The binder covers a patch of loops and helices, dotted with lysines, arginines and small polar side chains, on an ArsC family protein from Pseudomonadota. All structures and binding effects here are computed predictions, not experimental findings.

Target sequence: MFKLYGIKNCNTVKKSVDWLHSKKIDFEFMDVKKVSLDVVLLKQWVNDLPDGYSWETLVNRSGTTWRKLDDEQKKQADTQSGSFNLIIEKPSIMKRPVITKENHILTIGFNELIFSERLL

The starting design, an 81-residue minibinder with three helices: NRLLDRLRRQLRRQFRRYVRQNLRGLSRRRRQRELDRALRDAERQYRQFLREQGFDENDPEVEEDVDDFVDDEANEVEDEQ

In silico complex, binder last:
């Protein structure tokens, strides 16, 4: 069973949901503003990432949540543990969607070629 | 809200066209700087549209919608890298 972590009104999440529906793939939606992410799960996620991803991939460094951070908060993202703390405190800073199976990340963000490669 | 959805899609198309046409070939550092500028411009345009439709700038739901719009565009451009 796939889990899709994201925010409901987000365009990338909507595109991902539409794609999964078009392929008749079941998933559980995990609203990151309502479900609490924790360090144990985030560590599990980054321990076995697909090629092309790193722990740094989880943080959106171009969005409004990032731009509103002060310099010390931005410095937290220089480390994995600091990034986890930022994501837990401010879930909107995490890239979305994150699609997992059995608590392992398969995709971060929306990319039709990667979805076809990893979710089918 | 159909009107908001259409306008979001229009702004997203304009933004992505701009990025594809104007940020290609830049160094990583220059590209990031120009992307940040373009995202700020897109945010201003979206806020202006919301004001014209009568939304209250101080409403937390409006702020969240603006943040979601901008964050989505930033995420999608980074995913295309």
């Amino acid at each position: 069973m796939f889990k899709l972590y994201g925010i409901k009104n987000c365009n990338t999440v909507k595109k991902s949901v539409d794609w999964l529906h078009s392929k008749k793939i079941d998933f559980e939606f995990m609203d990151v503003k309502k479900v609490s992410l924790d360090v144990v799960l985030l560590k599990q996620w980054v321990n076995d990432l697909p090629d092309g991803y790193s722990w740094e991939t989880l943080v959106n460094r171009s969005g409004t949540t990032w731009r509103k951070l002060d310099d010390e908060q931005k410095k937290q993202a220089d480390t994995q543990s600091g990034s986890f703390n930022l994501i837990i405190e401010k879930p909107s800073i995490m890239k979305r969607p994150v699609i997992t199976k059995e608590n392992h990340i398969l995709t971060i963000g929306f990319n039709e070629l990667i979805f076809s490669e990893r979710l089918l | 809200n159909r009107l908001l959805d259409r306008l979001r899609r229009q702004l997203r198309r304009q933004f992505r066209r701009y990025v594809r046409q104007n940020l290609r070939g830049l160094s990583r550092r220059r590209r990031q700087r120009e992307l940040d500028r373009a995202l700020r411009d897109a945010e201003r345009q979206y806020r202006q549209f919301l004001r014209e439709q009568g939304f209250d700038e101080n409403d937390p739901e409006v702020e969240e919608d603006v943040d979601d719009f901008v964050d989505d565009e930033a995420n999608e451009v980074e995913d295309e890298q």

Each trial edits the parent, meaning the best design so far. Edited residues belong to the binder, and the partners they touch belong to the target.

## Trial 1

L4Y, R12A, E63L and N75Q come together. In helix 1, Leu4 has no steady partner and Arg12 rests against Asn11. In helix 3, Glu63 pairs with Lys68, and Asn75 grazes Asn60, Lys95 and Arg96. Would these edits tighten or loosen the grip on the target?

Tighten it, by prediction, and this becomes the parent. Tyr4 hydrogen-bonds to Asn9, Ala12 only brushes Asn11, and Leu63 has no lasting contact. Gln75 lies against Lys95 and hydrogen-bonds to the Arg96 backbone. The new bonds may help, but no edit can be credited from this trial alone.

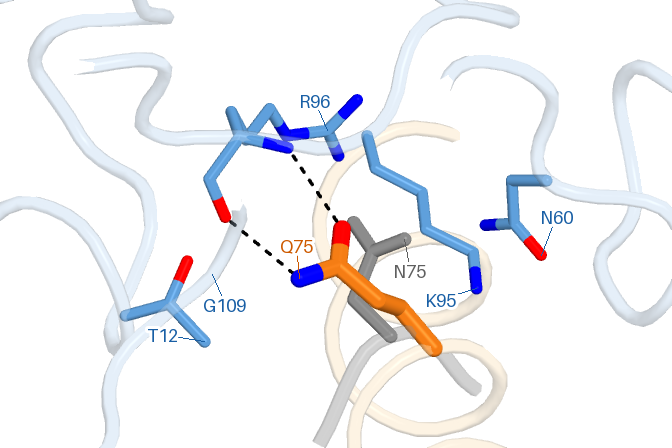
N75Q near target Asn60, Lys95 and Arg96, with the old side chain gray, the new one orange and target residues blue. In every panel, a dashed line is a polar contact in that particular model; only those that persist from model to model count as bonds in the text.

## Trial 2

D5E changes helix 1, and D68Q, D71Y and D79Q change helix 3. Asp5, Asp68 and Asp79 form salt bridges with Lys14, Lys33 and Lys95 respectively, while Asp71 hydrogen-bonds to Asn60, Thr64 and Thr65. Does binding get worse or better?

Much worse, the prediction says. No reliable bound arrangement emerges. Removing three negative charges beside a basic surface is a plausible cause, as is tyrosine's bulk.

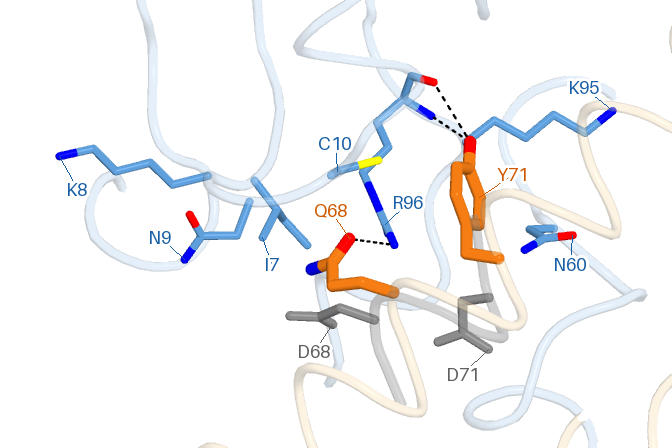
D71Y and D68Q near target Ile7, Asn60, Lys95 and Arg96.

## Trial 3

Val70, in helix 3, sits against Thr64. What is the verdict on V70L: tighter, looser or the same binding?

Tighter, as modelled, so the edit is kept. Leu70 only skims Thr64, while binder Glu43 regains a salt bridge to Arg67 lost in trial 1. The benefit may be indirect, perhaps because leucine favors a helix more than valine does.

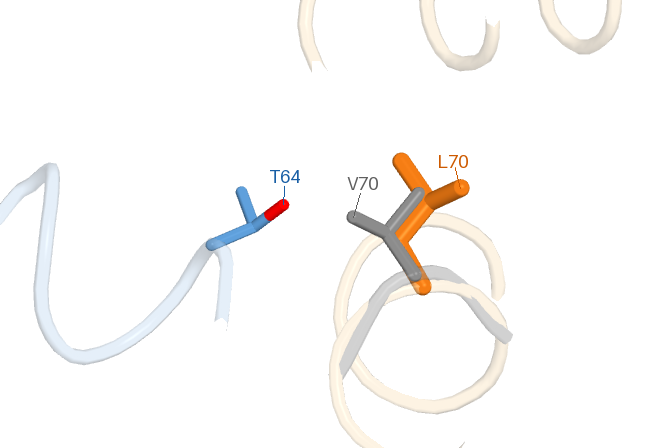
V70L beside target Thr64.

## Trial 4

Glu73, in helix 3, just brushes Asn11. Does E73Y make this a weaker binder?

Yes, weaker, by prediction. Tyr73 settles against Asn11, but binder Glu78 loses contact with Ser62. The ring's added contact may not repay that loss and the missing negative charge.

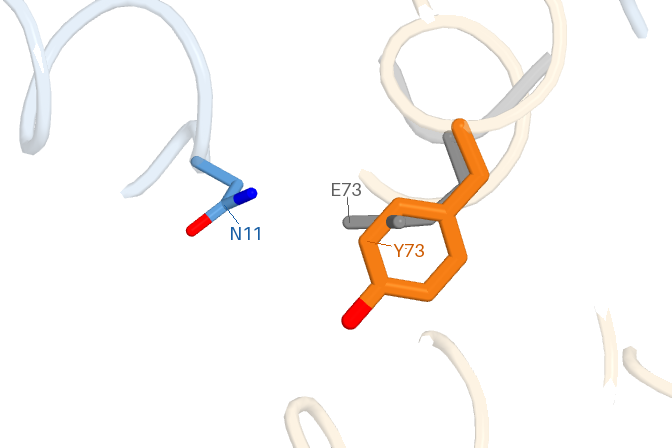
E73Y beside target Asn11.

## Trial 5

Q32N and E43D alter helix 2, where Gln32 grazes Arg61 and Glu43 bridges to Arg67 and Lys68. E78I and E80Q alter helix 3, where Glu78 leans on Ser62 and Glu80 has no steady partner. Is binding enhanced?

No, it is predicted to be greatly diminished, with no dependable placement on the target. Shortening one acid and removing two others may weaken the attraction, though the effects cannot be separated.

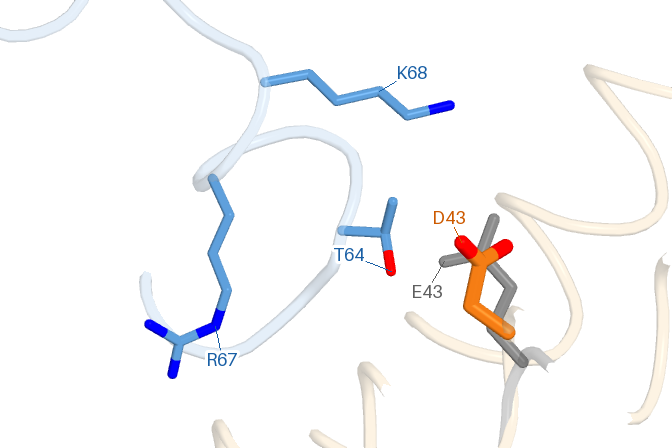
E43D near target Thr64, Arg67 and Lys68.

## Trial 6

Glu76, in helix 3, touches Thr12 and forms a salt bridge with Lys15. Would E76D tighten or loosen the grip?

Neither, the prediction suggests, and the parent stays. Asp76 keeps both contacts, so a shorter acid apparently reaches far enough.

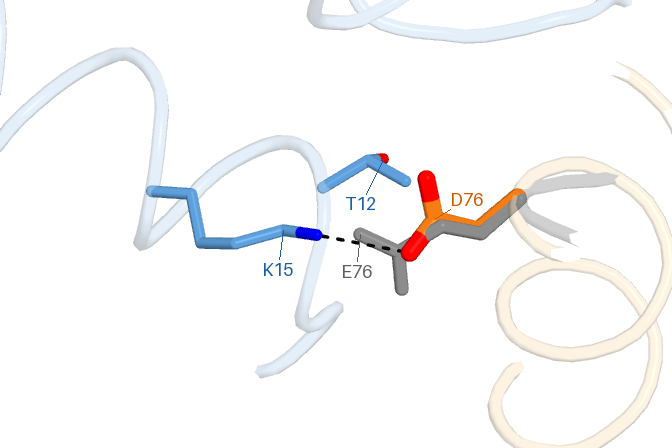
E76D with target Thr12 and Lys15.

## Trial 7

Asp71, in helix 3, nestles against Gly63 and Thr65, hydrogen-bonding to the Thr64 and Thr65 backbones and the Thr65 side chain. Does binding get worse or better with D71N?

Most likely neither, as computed, so Asp71 stays. Asn71 keeps those hydrogen bonds and adds others to Thr64 and Ser92. A compact polar group seems to matter more here than charge.

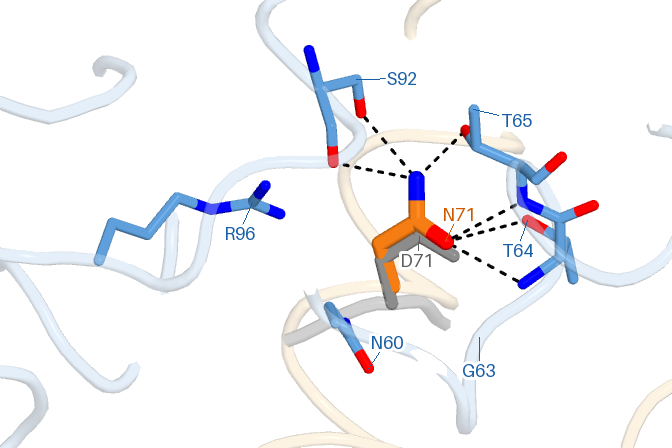
D71N among target Gly63, Thr64, Thr65 and Ser92.

## Trial 8

R16E in helix 1 joins E64F, E73L and Q75N in helix 3. Arg16 and Glu73 skim Asn11, Glu64 pairs with Lys33, and Gln75 contacts Lys95 and the Arg96 backbone. Tighter, looser or the same?

Far looser, by prediction, and no binding position can be trusted. Phenylalanine cannot form a salt bridge and asparagine has less reach than glutamine, so either could contribute.

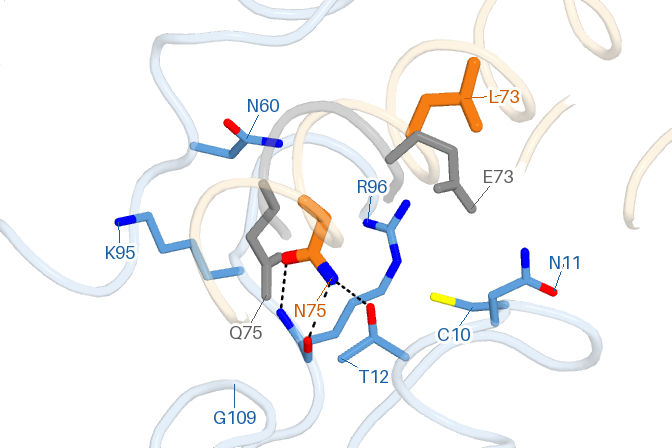
Q75N and E73L near target Asn11, Lys95 and Arg96.

## Trial 9

D71L replaces the helix 3 aspartate that hydrogen-bonds to Thr64 and Thr65. Does it make this a weaker binder?

Yes, far weaker in the model, which finds no convincing complex. Leucine resembles aspartate and asparagine in shape, but its side chain cannot hydrogen-bond, probably leaving the target's polar groups unsatisfied.

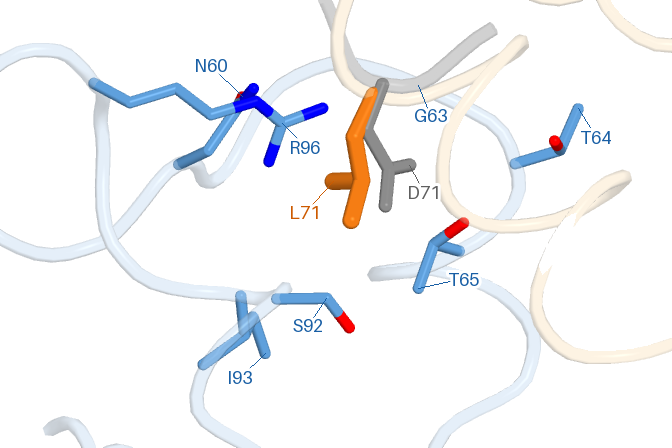
D71L among target Asn60, Gly63, Thr64 and Thr65.

## Trial 10

L39A in helix 2 accompanies E64D, D72E and E78D in helix 3. Leu39 touches Gly63, Glu64 pairs with Lys33, and Glu78 touches Ser62. Asp72 hydrogen-bonds to Asn11 and Thr12 and bridges to Arg96. Is binding enhanced?

No, predicted binding is sharply diminished. Ala39 loses its contact, and Glu72 keeps the hydrogen bonds but loses the Arg96 bridge. Asp64 still pairs with Lys33, and Asp78 hydrogen-bonds to Ser62. Every charge is preserved, so side-chain size and fit are the likely problem.

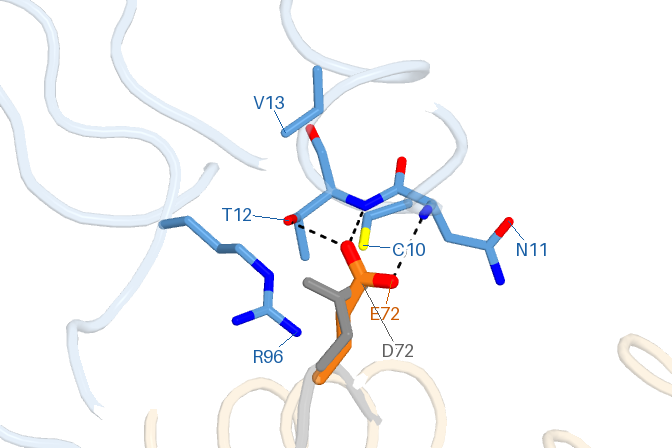
D72E with target Cys10, Asn11, Thr12 and Arg96.

## Trial 11

Gln75, in helix 3, lies along Lys95 and hydrogen-bonds to the Arg96 backbone. Would Q75N alone tighten or loosen the grip?

Loosen it greatly, the model predicts. Asn75 still touches Lys95 but loses the hydrogen bond, presumably being one carbon too short. This suggests that N75Q contributes to the gain in trial 1.

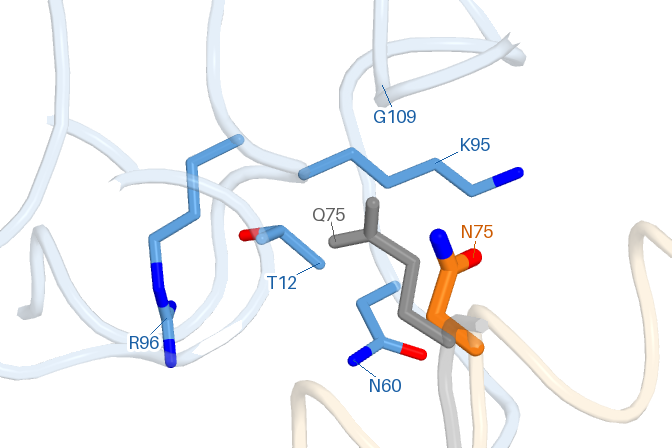
Q75N near target Lys95 and Arg96.

## Trial 12

Glu64, in helix 3, rests against Lys33 and forms a salt bridge with it. Does binding get worse or better with E64V?

Much worse, as computed. The binder shifts, Val64 merely grazes Lys95, and binder Asp79 loses its bridge to that lysine. The pairing with Lys33 probably helps hold the helix in register.

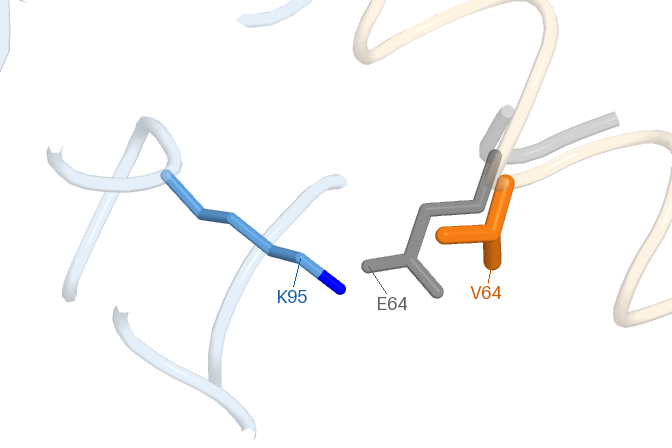
E64V with target Lys95.

## Trial 13

Asp72, in helix 3, sits against Cys10, hydrogen-bonds to the Asn11 and Thr12 backbones, and pairs with Arg96. What is the verdict on D72P?

Far looser predicted binding, with no credible docked structure. Proline removes the carboxylate behind those bonds and may also kink the helix.

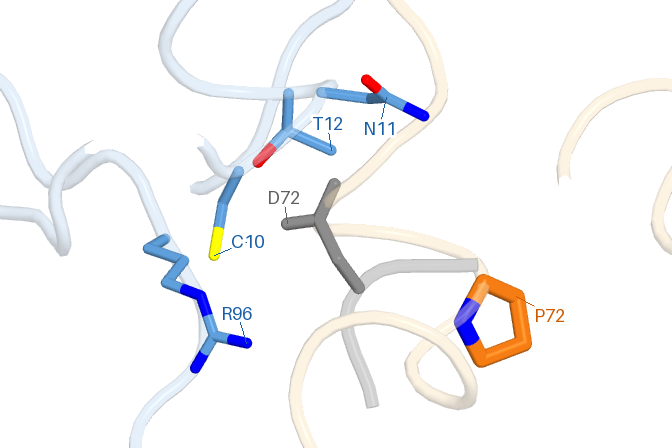
D72P near target Cys10, Asn11, Thr12 and Arg96.

## Trial 14

Asp5, in helix 1, only brushes Lys14 in the current parent. Does D5E alone make this a weaker binder?

Yes, much weaker by prediction, and the binder cannot be placed reliably. The contacts do not explain so large an effect.

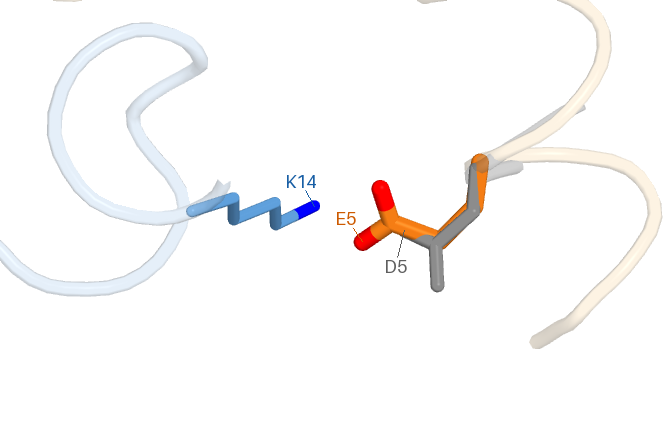
D5E beside target Lys14.

## Trial 15

E76Q changes the helix 3 glutamate that touches Thr12 and pairs with Lys15. Is binding enhanced?

No, it is strongly diminished in the model. The binder sits differently, with Gln76 against Thr64 and hydrogen-bonded to Thr65. Since aspartate is tolerated here, charge appears to matter more than length.

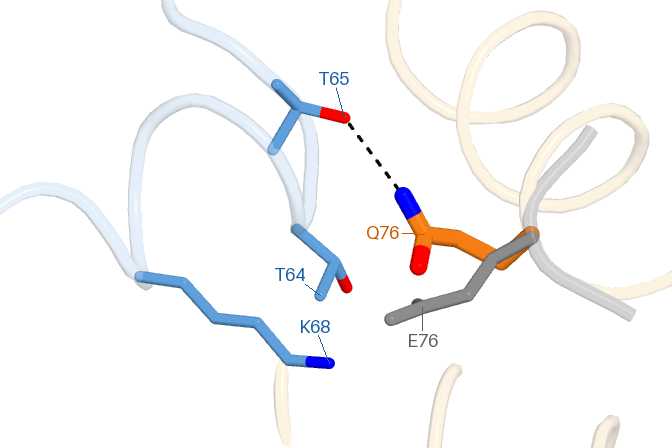
E76Q with target Thr64, Thr65 and Lys68.

## Trial 16

Arg16, in helix 1, makes only glancing contact with Asn11. Would R16L tighten or loosen the grip?

Neither, by prediction, and the parent stands. Leu16 has no steady partner, so this position probably contributes little.

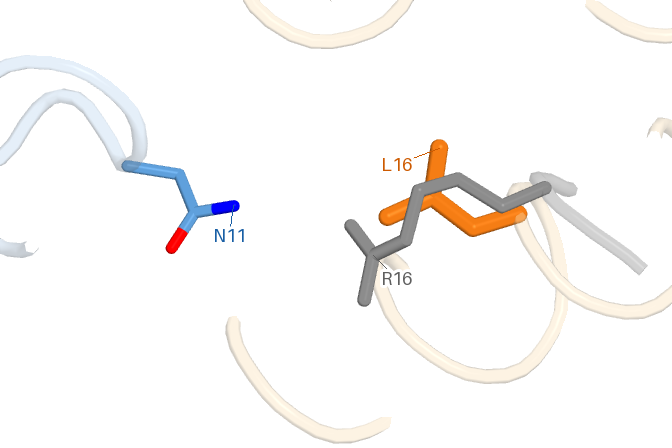
R16L near target Asn11.

## Trial 17

Glu78, in helix 3, leans on Ser62. Does binding get worse or better with E78D alone?

Much worse, the model says, and no trustworthy complex forms. Aspartate is shorter and suits helices less well, which may matter. It does reach Ser62 in trial 10, however, so the contacts leave the drop largely unexplained.

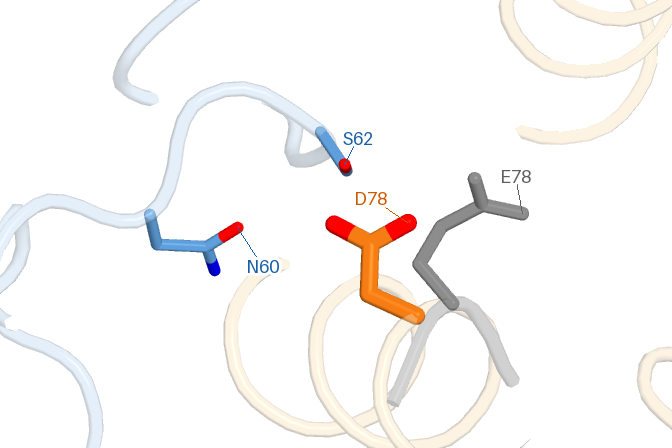
E78D near target Asn60 and Ser62.

## Trial 18

Asp67, in helix 3, forms a salt bridge with Lys68. What is the verdict on D67V: tighter, looser or the same?

Tighter, as predicted, and the edit is kept. Val67 gives up the bridge and fits against Thr64 and Thr65, probably suiting their methyl groups. Binder Glu43 still pairs with Lys68, which may soften the loss.

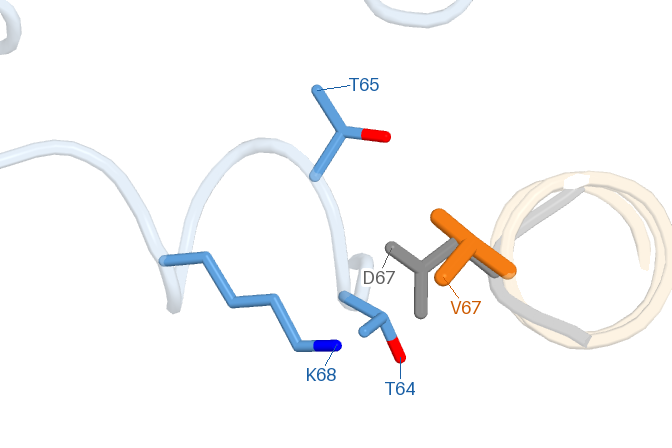
D67V with target Thr64, Thr65 and Lys68.

## What the target wants

The best design comes from trial 18 and carries L4Y, R12A, E63L, D67V, V70L and N75Q. It is predicted to bind far better than the starting design, with a confidently modelled interface.

Final sequence: NRLYDRLRRQLARQFRRYVRQNLRGLSRRRRQRELDRALRDAERQYRQFLREQGFDENDPEVLEDVVDFLDDEAQEVEDEQ

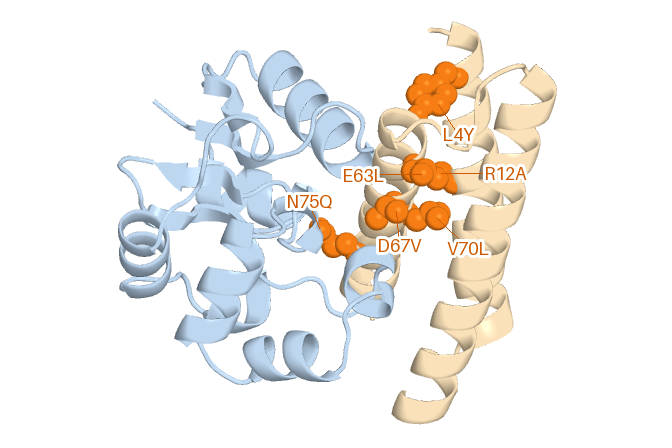
The final complex, with the target pale blue, the binder pale orange and side chains that differ from the start as orange spheres.

The predictions favor an acidic helix 3 as the main binding element. Binder position 64 wants an acid for target Lys33, and position 76 wants glutamate or aspartate for Lys15. Asp72 fits the Asn11 and Thr12 backbones and Arg96. Position 71 needs a compact hydrogen-bonding side chain, aspartate or asparagine, for Thr64 and Thr65, and position 75 needs glutamine's reach to the Arg96 backbone. Nonpolar side chains do well at 67 (valine) and 70 (leucine). Binder Asp68, Asp79, Asp36 and Glu43 add salt bridges, though none is tested alone.

The predictions argue against neutralizing binder positions 64 or 76, shortening Gln75, or placing leucine at 71, proline at 72 or tyrosine at 73. They also favor keeping Asp5 and Glu78, where even exchanging one acid for the other is costly.